Client: The site I have in mind, on an Enterococcus DUF6980 domain-containing protein, mixes greasy side chains with polar groups and loop backbone. How can a nanobody cover the former without burying the latter unpaired?

The target sequence is MTDKYCCIQFEKFVTNSKNEFINTNKLIYHDERFDEYGIIIHDGGQSYITITHCPWTGEKLPESKKDQWFDELEKLGFEDPISEYEEIPEEYKSAKWMKSKNK

The starting nanobody is QVQLQESGGGLVQPGGSLRLSCAASGRISGFYLDSWFRQAPGKEREFVAVALSDTGETFYADSVQGRFTVSRDDAKNTVYLQMNSLKPEDTAVYYCAIIEISSGGSVTHYWGQGTQVTVSS

Backbone model:
Amino acid sequence: MTDKYCCIQFEKFVTNSKNEFINTNKLIYHDERFDEYGIIIHDGGQSYITITHCPWTGEKLPESKKDQWFDELEKLGFEDPISEYEEIPEEYKSAKWMKSKNK
Amino acid sequence: QVQLQESGGGLVQPGGSLRLSCAASGRISGFYLDSWFRQAPGKEREFVAVALSDTGETFYADSVQGRFTVSRDDAKNTVYLQMNSLKPEDTAVYYCAIIEISSGGSVTHYWGQGTQVTVSS
């Protein structure tokens, strides 16, 4: 176990940037907006397969907050936040919207 | 359901090579990782190598990088671990595993029984 992740292997192979999907040393993508994890599909694109457990230890990962992200933005008047991405509040473009709620 | 059986372990001198095999029976659907772990006496099981089913891309623990190679023969439904330049610290029971990832993102591990590798003069 490390300070941030379930194990050293997970920490070694994780990236939070889709620009790193071409990096052969990265296997795990972490979308900080949703606290969602996936196995990177190195097909030249930005696809990944969502995972709910650590591939190395089998420990359960945090539950993805993607549905909550969409629900909250809908309540704020953003029916299609992806097409309206430049207009949504900045805190929803990172982990900030979740951190204020955890307090 | 998948059942795995390792073979190819044994006694080898330092600097030697061994090839471990992991025969799978049963159907593996969807996305999975072919993997190898090992456990030395009195130590926790540790990661050795993994390969992605879709691309064949491989990832290794630092301690074996450049010496070990994982591969698969789909026709035989068999995973291999080629171990070169073996060292006494590679002595362990080696386990193959299939890490299956469902469409819902859940992870299921299928483990073999283990095969002993002993590196000693």
């Amino acid at each position: 176990m490390t300070d941030k992740y379930c194990c050293i292997q997970f920490e070694k192979f994780v990236t939070n940037s889709k620009n790193e999907f071409i990096n052969t040393n990265k296997l795990i993508y972490h979308d900080e907006r949703f606290d969602e994890y996936g196995i990177i599909i190195h097909d030249g694109g930005q696809s990944y397969i969502t995972i709910t457990h650590c591939p190395w230890t089998g420990e359960k990962l945090p539950e993805s907050k993607k549905d909550q992200w969409f629900d909250e933005l809908e309540k704020l008047g953003f029916e299609d936040p992806i097409s309206e991405y430049e207009e949504i509040p900045e805190e929803y473009k990172s982990a900030k919207w979740m951190k204020s709620k955890n307090k | 359901q998948v059942q795995l059986q390792e073979s190819g372990g044994g006694l080898v001198q330092p600097g030697g090579s061994l090839r471990l095999s992991c025969a799978a029976s049963g159907r593996i659907s969807g996305f999975y990782l072919d993997s190898w772990f090992r456990q030395a006496p009195g130590k926790e099981r540790e990661f050795v190598a993994v390969a992605l089913s879709d691309t064949g891309e491989t990832f290794y623990a630092d301690s074996v990088q450049g010496r070990f190679t994982v591969s698969r023969d789909d026709a035989k439904n068999t995973v291999y671990l080629q171990m070169n330049s073996l060292k006494p610290e590679d002595t362990a029971v080696y386990y193959c595993a299939i890490i299956e990832i469902s469409s819902g993102g859940s992870v299921t591990h299928y483990w073999g029984q283990g095969t002993q590798v002993t590196v000693s003069s």

Consultant: We can compare each mutant with the baseline, the best design so far. All structures and binding outcomes here are computed, not measured. Numbering runs sequentially along each chain, not by an antibody scheme.

Initially, the binder's CDR1 meets target Ile39 and Ile49, CDR2 lies against Phe13, Thr24 through Leu27 and His42, and CDR3 follows Ile51 through Pro55. The framework reaches target Gln9, Lys12, Phe13 and Trp56.

Client: What happens with binder Phe31 to Val, Leu52 to His, Asp54 to Glu and Phe59 to Tyr?

Consultant: Predicted binding is far weaker. In the baseline, Phe31 covers target Ile39 and Ile49, while Leu52 and Phe59 share target Leu27. Shrinking one hydrophobic residue and making others more polar may undermine both patches, but the mutant has no reliable placement to inspect.

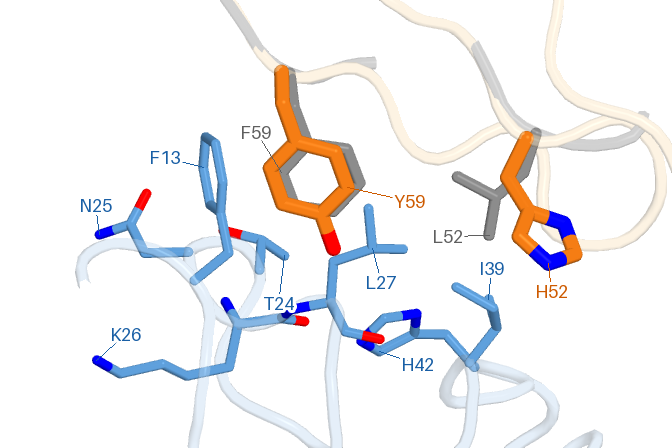
Phe59 to Tyr and Leu52 to His, overlaid on the baseline pose near target Phe13, Leu27 and His42, with old side chains gray, new ones orange and target residues blue. Throughout, dashed lines are the polar contacts of just the one model drawn; the discussion ignores those that don't recur across predictions.

Client: What about Leu52 to Val and Glu57 to Gly, in CDR2?

Consultant: The pair is predicted to be beneficial and becomes the baseline. Val52 only grazes target Leu27, and Gly57 gives up the glutamate's hydrogen bond to target His42, against which binder Thr55 now rests. Perhaps the loop settles better, though the mutations' effects cannot be separated here.

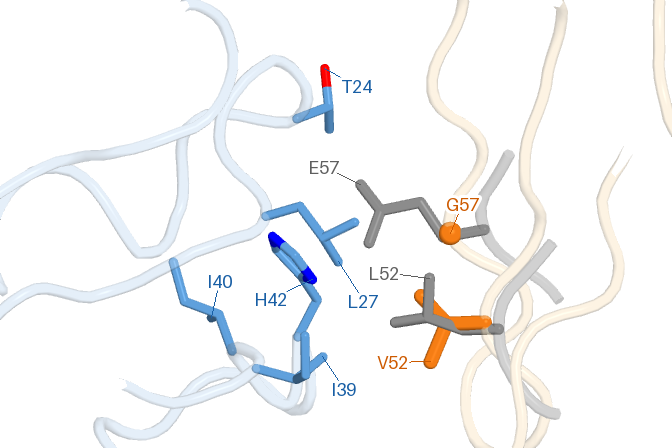
Leu52 to Val and Glu57 to Gly near target Leu27 and His42.

Client: And Phe31 to Val alone, in CDR1?

Consultant: It is predicted to destabilize the complex. Valine keeps target Ile49 but loses Ile39, and a new contact between binder Leu33 and target Pro55 does not compensate. Spanning both isoleucines probably takes a larger side chain.

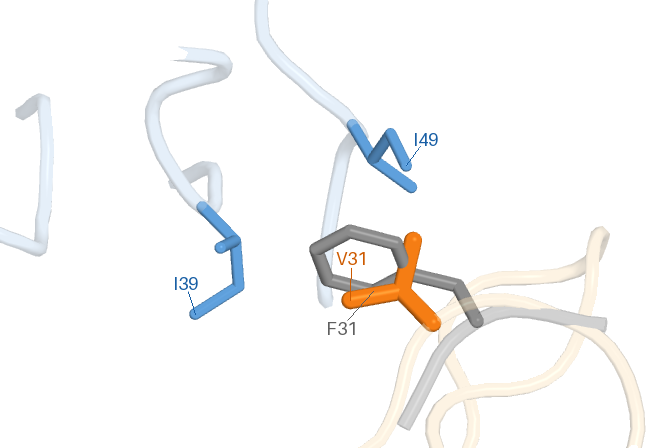
Phe31 to Val beside target Ile39 and Ile49.

Client: How do Val52 to Leu and Phe59 to Ile fare?

Consultant: Predicted binding is weaker. The mutant's position is uncertain, but the baseline's Phe59 ring lies among target Phe13, Thr24 through Leu27, and His42. A branched isoleucine may fill that broad space poorly.

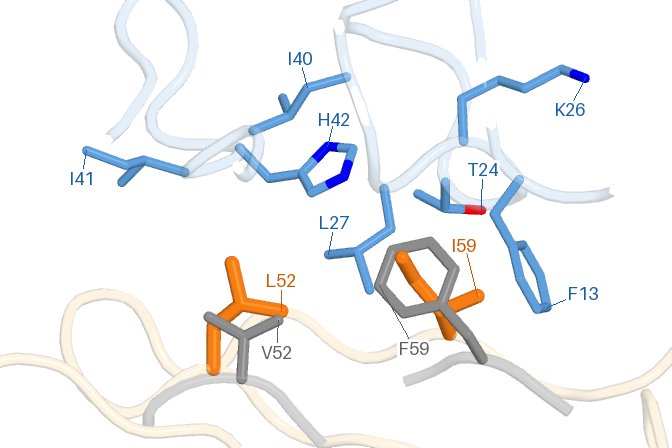
Phe59 to Ile and Val52 to Leu near target Phe13, Leu27 and His42.

Client: In CDR3, what of Gly105 to Asn with Ser106 to Thr?

Consultant: They are predicted to be strongly deleterious. Both original residues hydrogen-bond to target Thr52, Gly105 backbone to backbone. Extra bulk could disturb that close approach, although no dependable bound model emerges to show it.

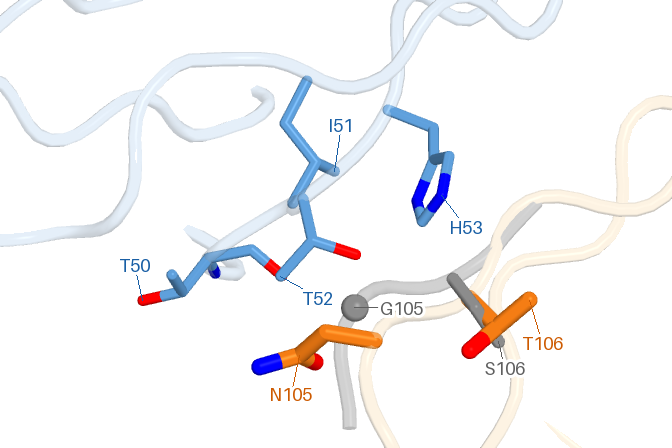
Gly105 to Asn and Ser106 to Thr beside target Thr52 and His53.

Client: Suppose we take Gly105 to Pro and Ser106 to Arg?

Consultant: These are predicted to destabilize the complex greatly, leaving its arrangement unresolved. Proline lacks a backbone NH and restricts the loop's shape, while arginine is bulky. Both mutants at these positions suggest that pairing with target Thr52 suits small residues.

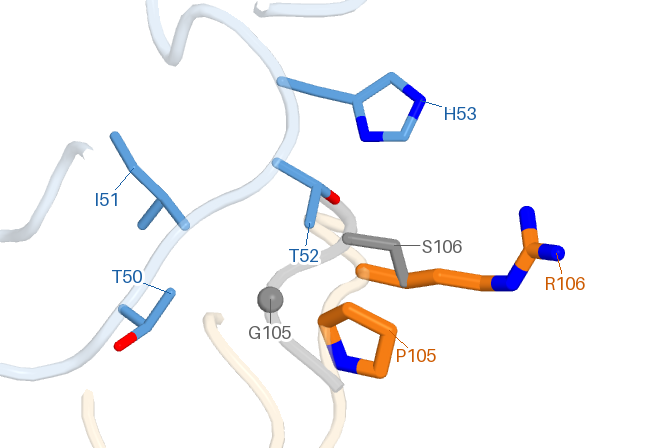
Gly105 to Pro and Ser106 to Arg beside target Thr52 and His53.

Client: What comes of Leu33 to Ile, Ile99 to Leu, Gly104 to Glu and Val107 to Thr?

Consultant: Binding is predicted to be much weaker, and the mutant cannot be placed with confidence. Originally Ile99 rests on target Pro55 and Val107 on His53, while Leu33 and Gly104 skim Pro55 and Thr52, respectively. Added charge or altered branching might upset this fit, but no mutation can be singled out.

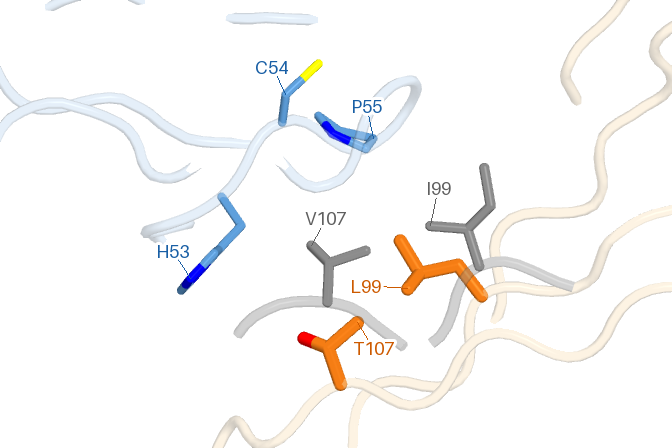
Val107 to Thr and Ile99 to Leu, overlaid on the baseline pose near target His53 and Pro55.

Client: How about Phe31 to Leu and Phe59 to Leu?

Consultant: That is predicted to be deleterious, with no trustworthy binding geometry. Leucine stays hydrophobic, so the rings' reach and flatness may be what suit the target's isoleucine pair and its surface around Phe13.

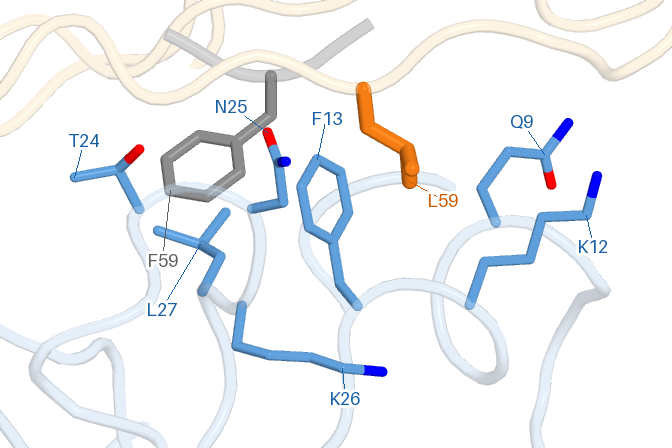
Phe59 to Leu near target Phe13, Asn25 and Leu27.

Client: And Val52 to Leu by itself?

Consultant: Predicted binding is stronger, making this the baseline. Where valine only brushed target Leu27, the longer leucine nestles against Leu27, Ile41 and His42. Binder Thr55 also gains a hydrogen bond to the Ile41 backbone.

Only Gly57 now differs from the start, so it accounts for the net predicted gain. Ile59 also looks like the liability in the earlier pairing with Leu52.

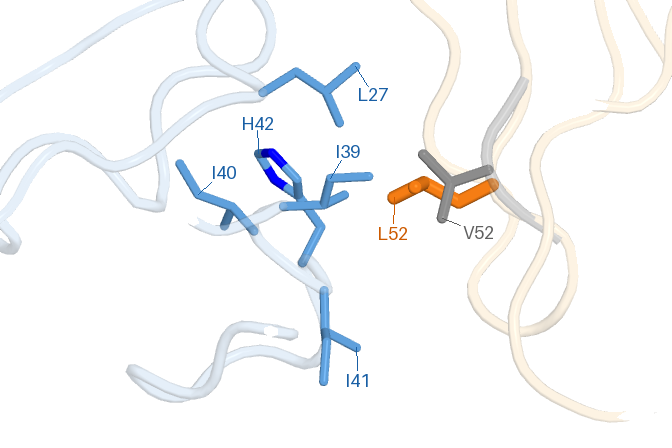
Val52 to Leu beside target Leu27, Ile41 and His42.

Client: What do Val50 to Thr, Phe59 to Met, Ile99 to Leu and Ile101 to Phe do?

Consultant: A large destabilization of the complex is predicted, without a credible bound structure. Phe59 loses its ring, and Ile101, which fits against target Ile39 and Ile51, grows larger. Either could matter, as could the changes beside target Leu27 and Pro55.

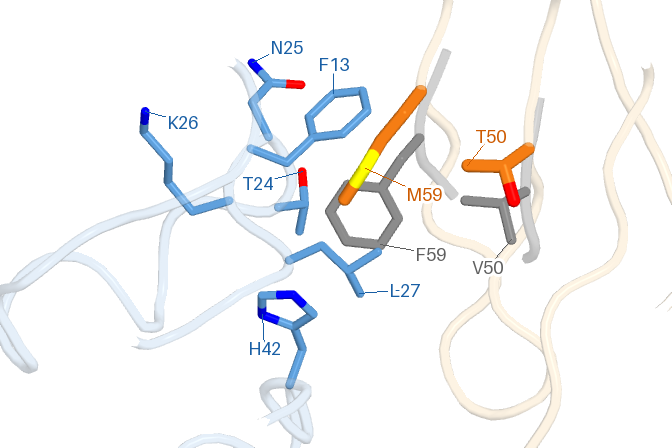
Phe59 to Met and Val50 to Thr near target Phe13, Leu27 and His42.

Client: What about Phe31 to Asn, Thr58 to Ser, Gly104 to Ser and Ser106 to Asp?

Consultant: The set is predicted to be highly deleterious. Asparagine seems a poor partner for the target's isoleucines, and aspartate brings charge to the pairing with target Thr52. Both explanations are tentative, since the mutant's placement is unclear.

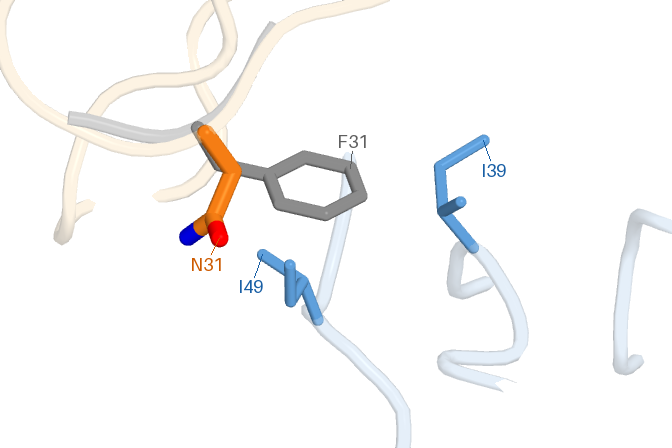
Phe31 to Asn beside target Ile39 and Ile49.

Client: How do Ile99 to Thr and His109 to Ile work out in CDR3?

Consultant: Together they are predicted to destabilize the complex. His109's hydrogen bond to the target Pro55 backbone disappears, but Thr99 supplies one while still touching that proline. Ile109 leans on target Trp56 and Thr57, and binder Leu33 gains Ile39 and Pro55. However, binder Phe47 loses Trp56 and Val107 loses Pro55, which may offset the gains.

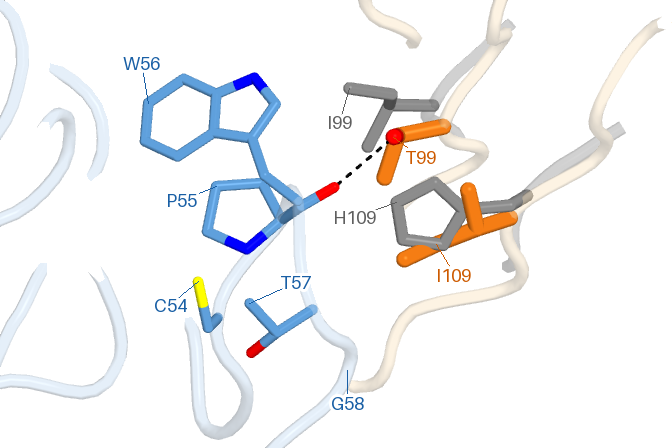
His109 to Ile and Ile99 to Thr near target Pro55, Trp56 and Thr57.

Client: And Val50 to Asn with Val107 to His?

Consultant: Predicted binding is far weaker, and the bound arrangement is in doubt. Val50 sits at the edge of target Leu27, and Val107 lies against His53 and Pro55. Larger, polar replacements may suit these surfaces poorly.

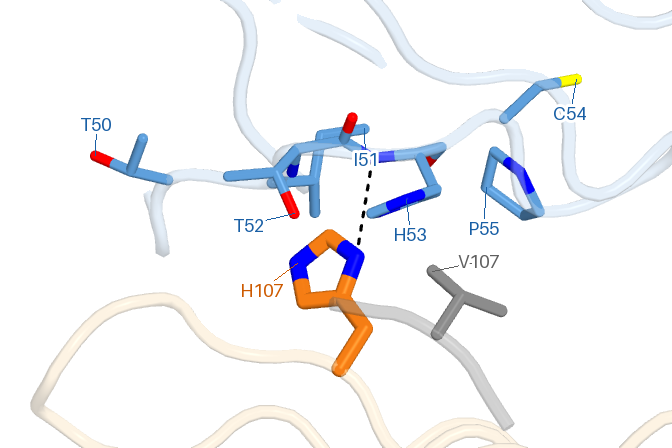
Val107 to His near target His53 and Pro55.

Client: What follows from Thr58 to Val and Phe59 to Tyr, in CDR2?

Consultant: They are predicted to destabilize the complex severely. Tyr59 keeps much of the ring's packing and adds hydrogen bonds to target His42 and the Thr24 backbone. Yet it loses Lys26, Val58 drops a slight contact with Thr24, and binder Thr55 loses its bond to target Ile41. The new bonds may not repay the cost of burying a hydroxyl, though Val58 could also be responsible.

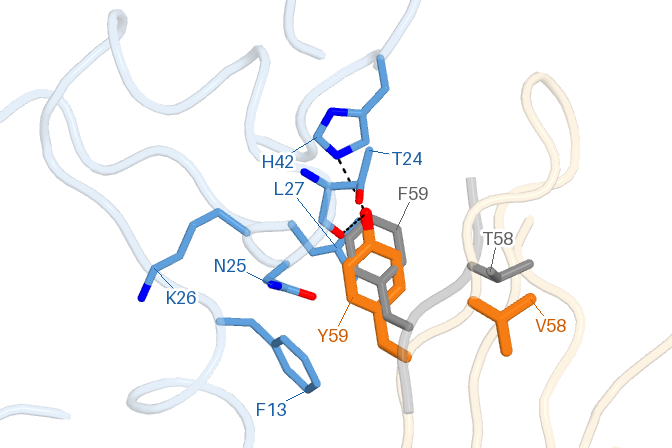
Phe59 to Tyr and Thr58 to Val near target Thr24, Lys26 and His42.

Client: What about Ser29 to Phe, Leu52 to Val, Asp54 to Gly and His109 to Phe?

Consultant: The combination is predicted to be neutral, so the baseline stays. Phe109 trades the histidine's hydrogen bond for packing against target Pro55, Trp56 and Gly58. Val52 keeps only target Leu27, and CDR2 loses packing against His42, although binder Thr55 bonds to its backbone. Gains and losses plausibly cancel, while positions 29 and 54 make no lasting contact.

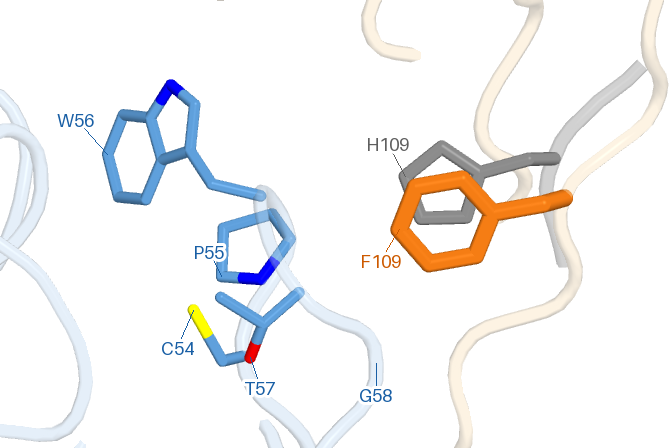
His109 to Phe near target Pro55, Trp56 and Gly58.

Client: And His109 to Ile alone?

Consultant: Predicted binding is much weaker. The bond to the target Pro55 backbone goes, and isoleucine only skims Pro55 through Gly58. Binder Leu52 and Thr55 also lose their packing against target His42. The penalty is milder with Thr99 present, perhaps because threonine replaces the missing bond.

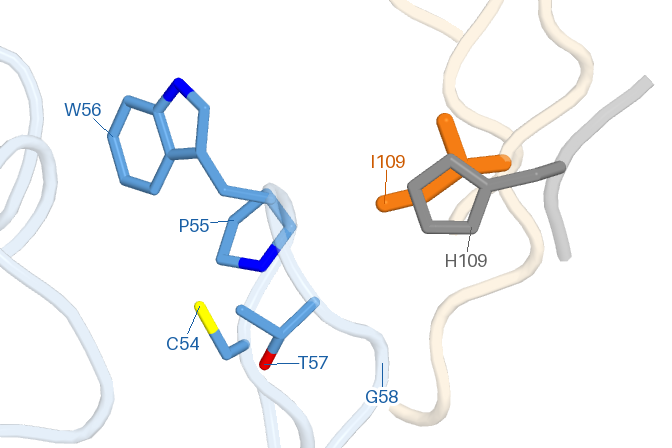
His109 to Ile near target Pro55, Trp56 and Thr57.

Client: What happens with Ser29 to Phe, Asp54 to Val, Ile99 to Thr and His109 to Ile?

Consultant: These are predicted to stabilize the complex and are carried forward. Thr99 again bonds to the target Pro55 backbone, Ile109 meets Trp56 and Thr57, and Leu33 gains Ile39 and Pro55. Binder Ser35 adds a hydrogen bond to Trp56. Binder Phe47, Tyr60 and Val107 lose contacts with target Trp56, Lys12 and Pro55, respectively.

Only Phe29 and Val54 distinguish this from the unfavorable Thr99 and Ile109 pair. Neither touches the target steadily, so their contacts cannot explain the reversal; an effect on loop shape is possible.

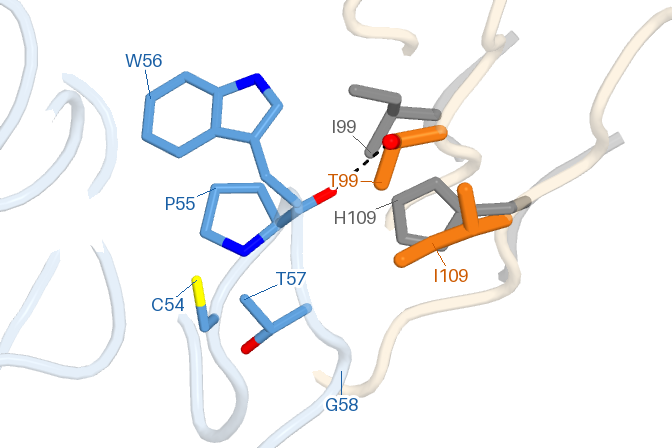
His109 to Ile and Ile99 to Thr near target Pro55, Trp56 and Thr57.

Client: Which design is best overall?

Consultant: That mutant, carrying Phe29, Val54, Gly57, Thr99 and Ile109. Its predicted binding is far stronger than the starting nanobody's, with moderate confidence in the interface.

Its sequence is QVQLQESGGGLVQPGGSLRLSCAASGRIFGFYLDSWFRQAPGKEREFVAVALSVTGGTFYADSVQGRFTVSRDDAKNTVYLQMNSLKPEDTAVYYCAITEISSGGSVTIYWGQGTQVTVSS

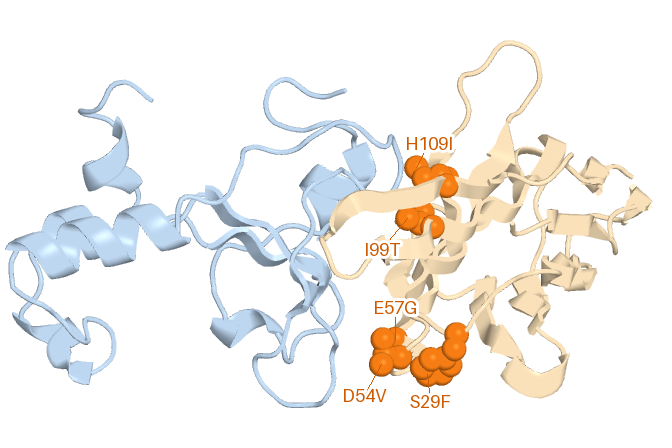
The whole final complex, with the target pale blue, the binder pale orange and side chains that differ from the start as orange spheres.

Client: So what does this target want from a binder?

Consultant: The predictions favor well-fitted hydrophobic side chains alongside hydrogen bonds to its backbone. They favor Phe31 across target Ile39 and Ile49, Phe59 among Phe13, Leu27 and His42, and Leu52 against Leu27 and His42, with glycine at binder position 57.

In CDR3, they favor small Gly105 and Ser106 beside target Thr52 and compact hydrophobic Ile101 and Val107 against Ile51 and His53, though that evidence comes from combined mutations. Target Pro55 seems to want either a backbone hydrogen bond, from His109 or Thr99, or broad coverage, as from Phe109. Thr99 with Ile109 is favored only alongside Phe29 and Val54. The best design also retains binder Phe37 against target Trp56 and the salt bridge from Asp62 to target Lys12, neither tested by mutation.

The predictions argue against shrinking the rings at binder positions 31 and 59, adding bulk or charge beside target Thr52, introducing Ile109 alone, or assuming that extra hydrogen bonds mean stronger binding.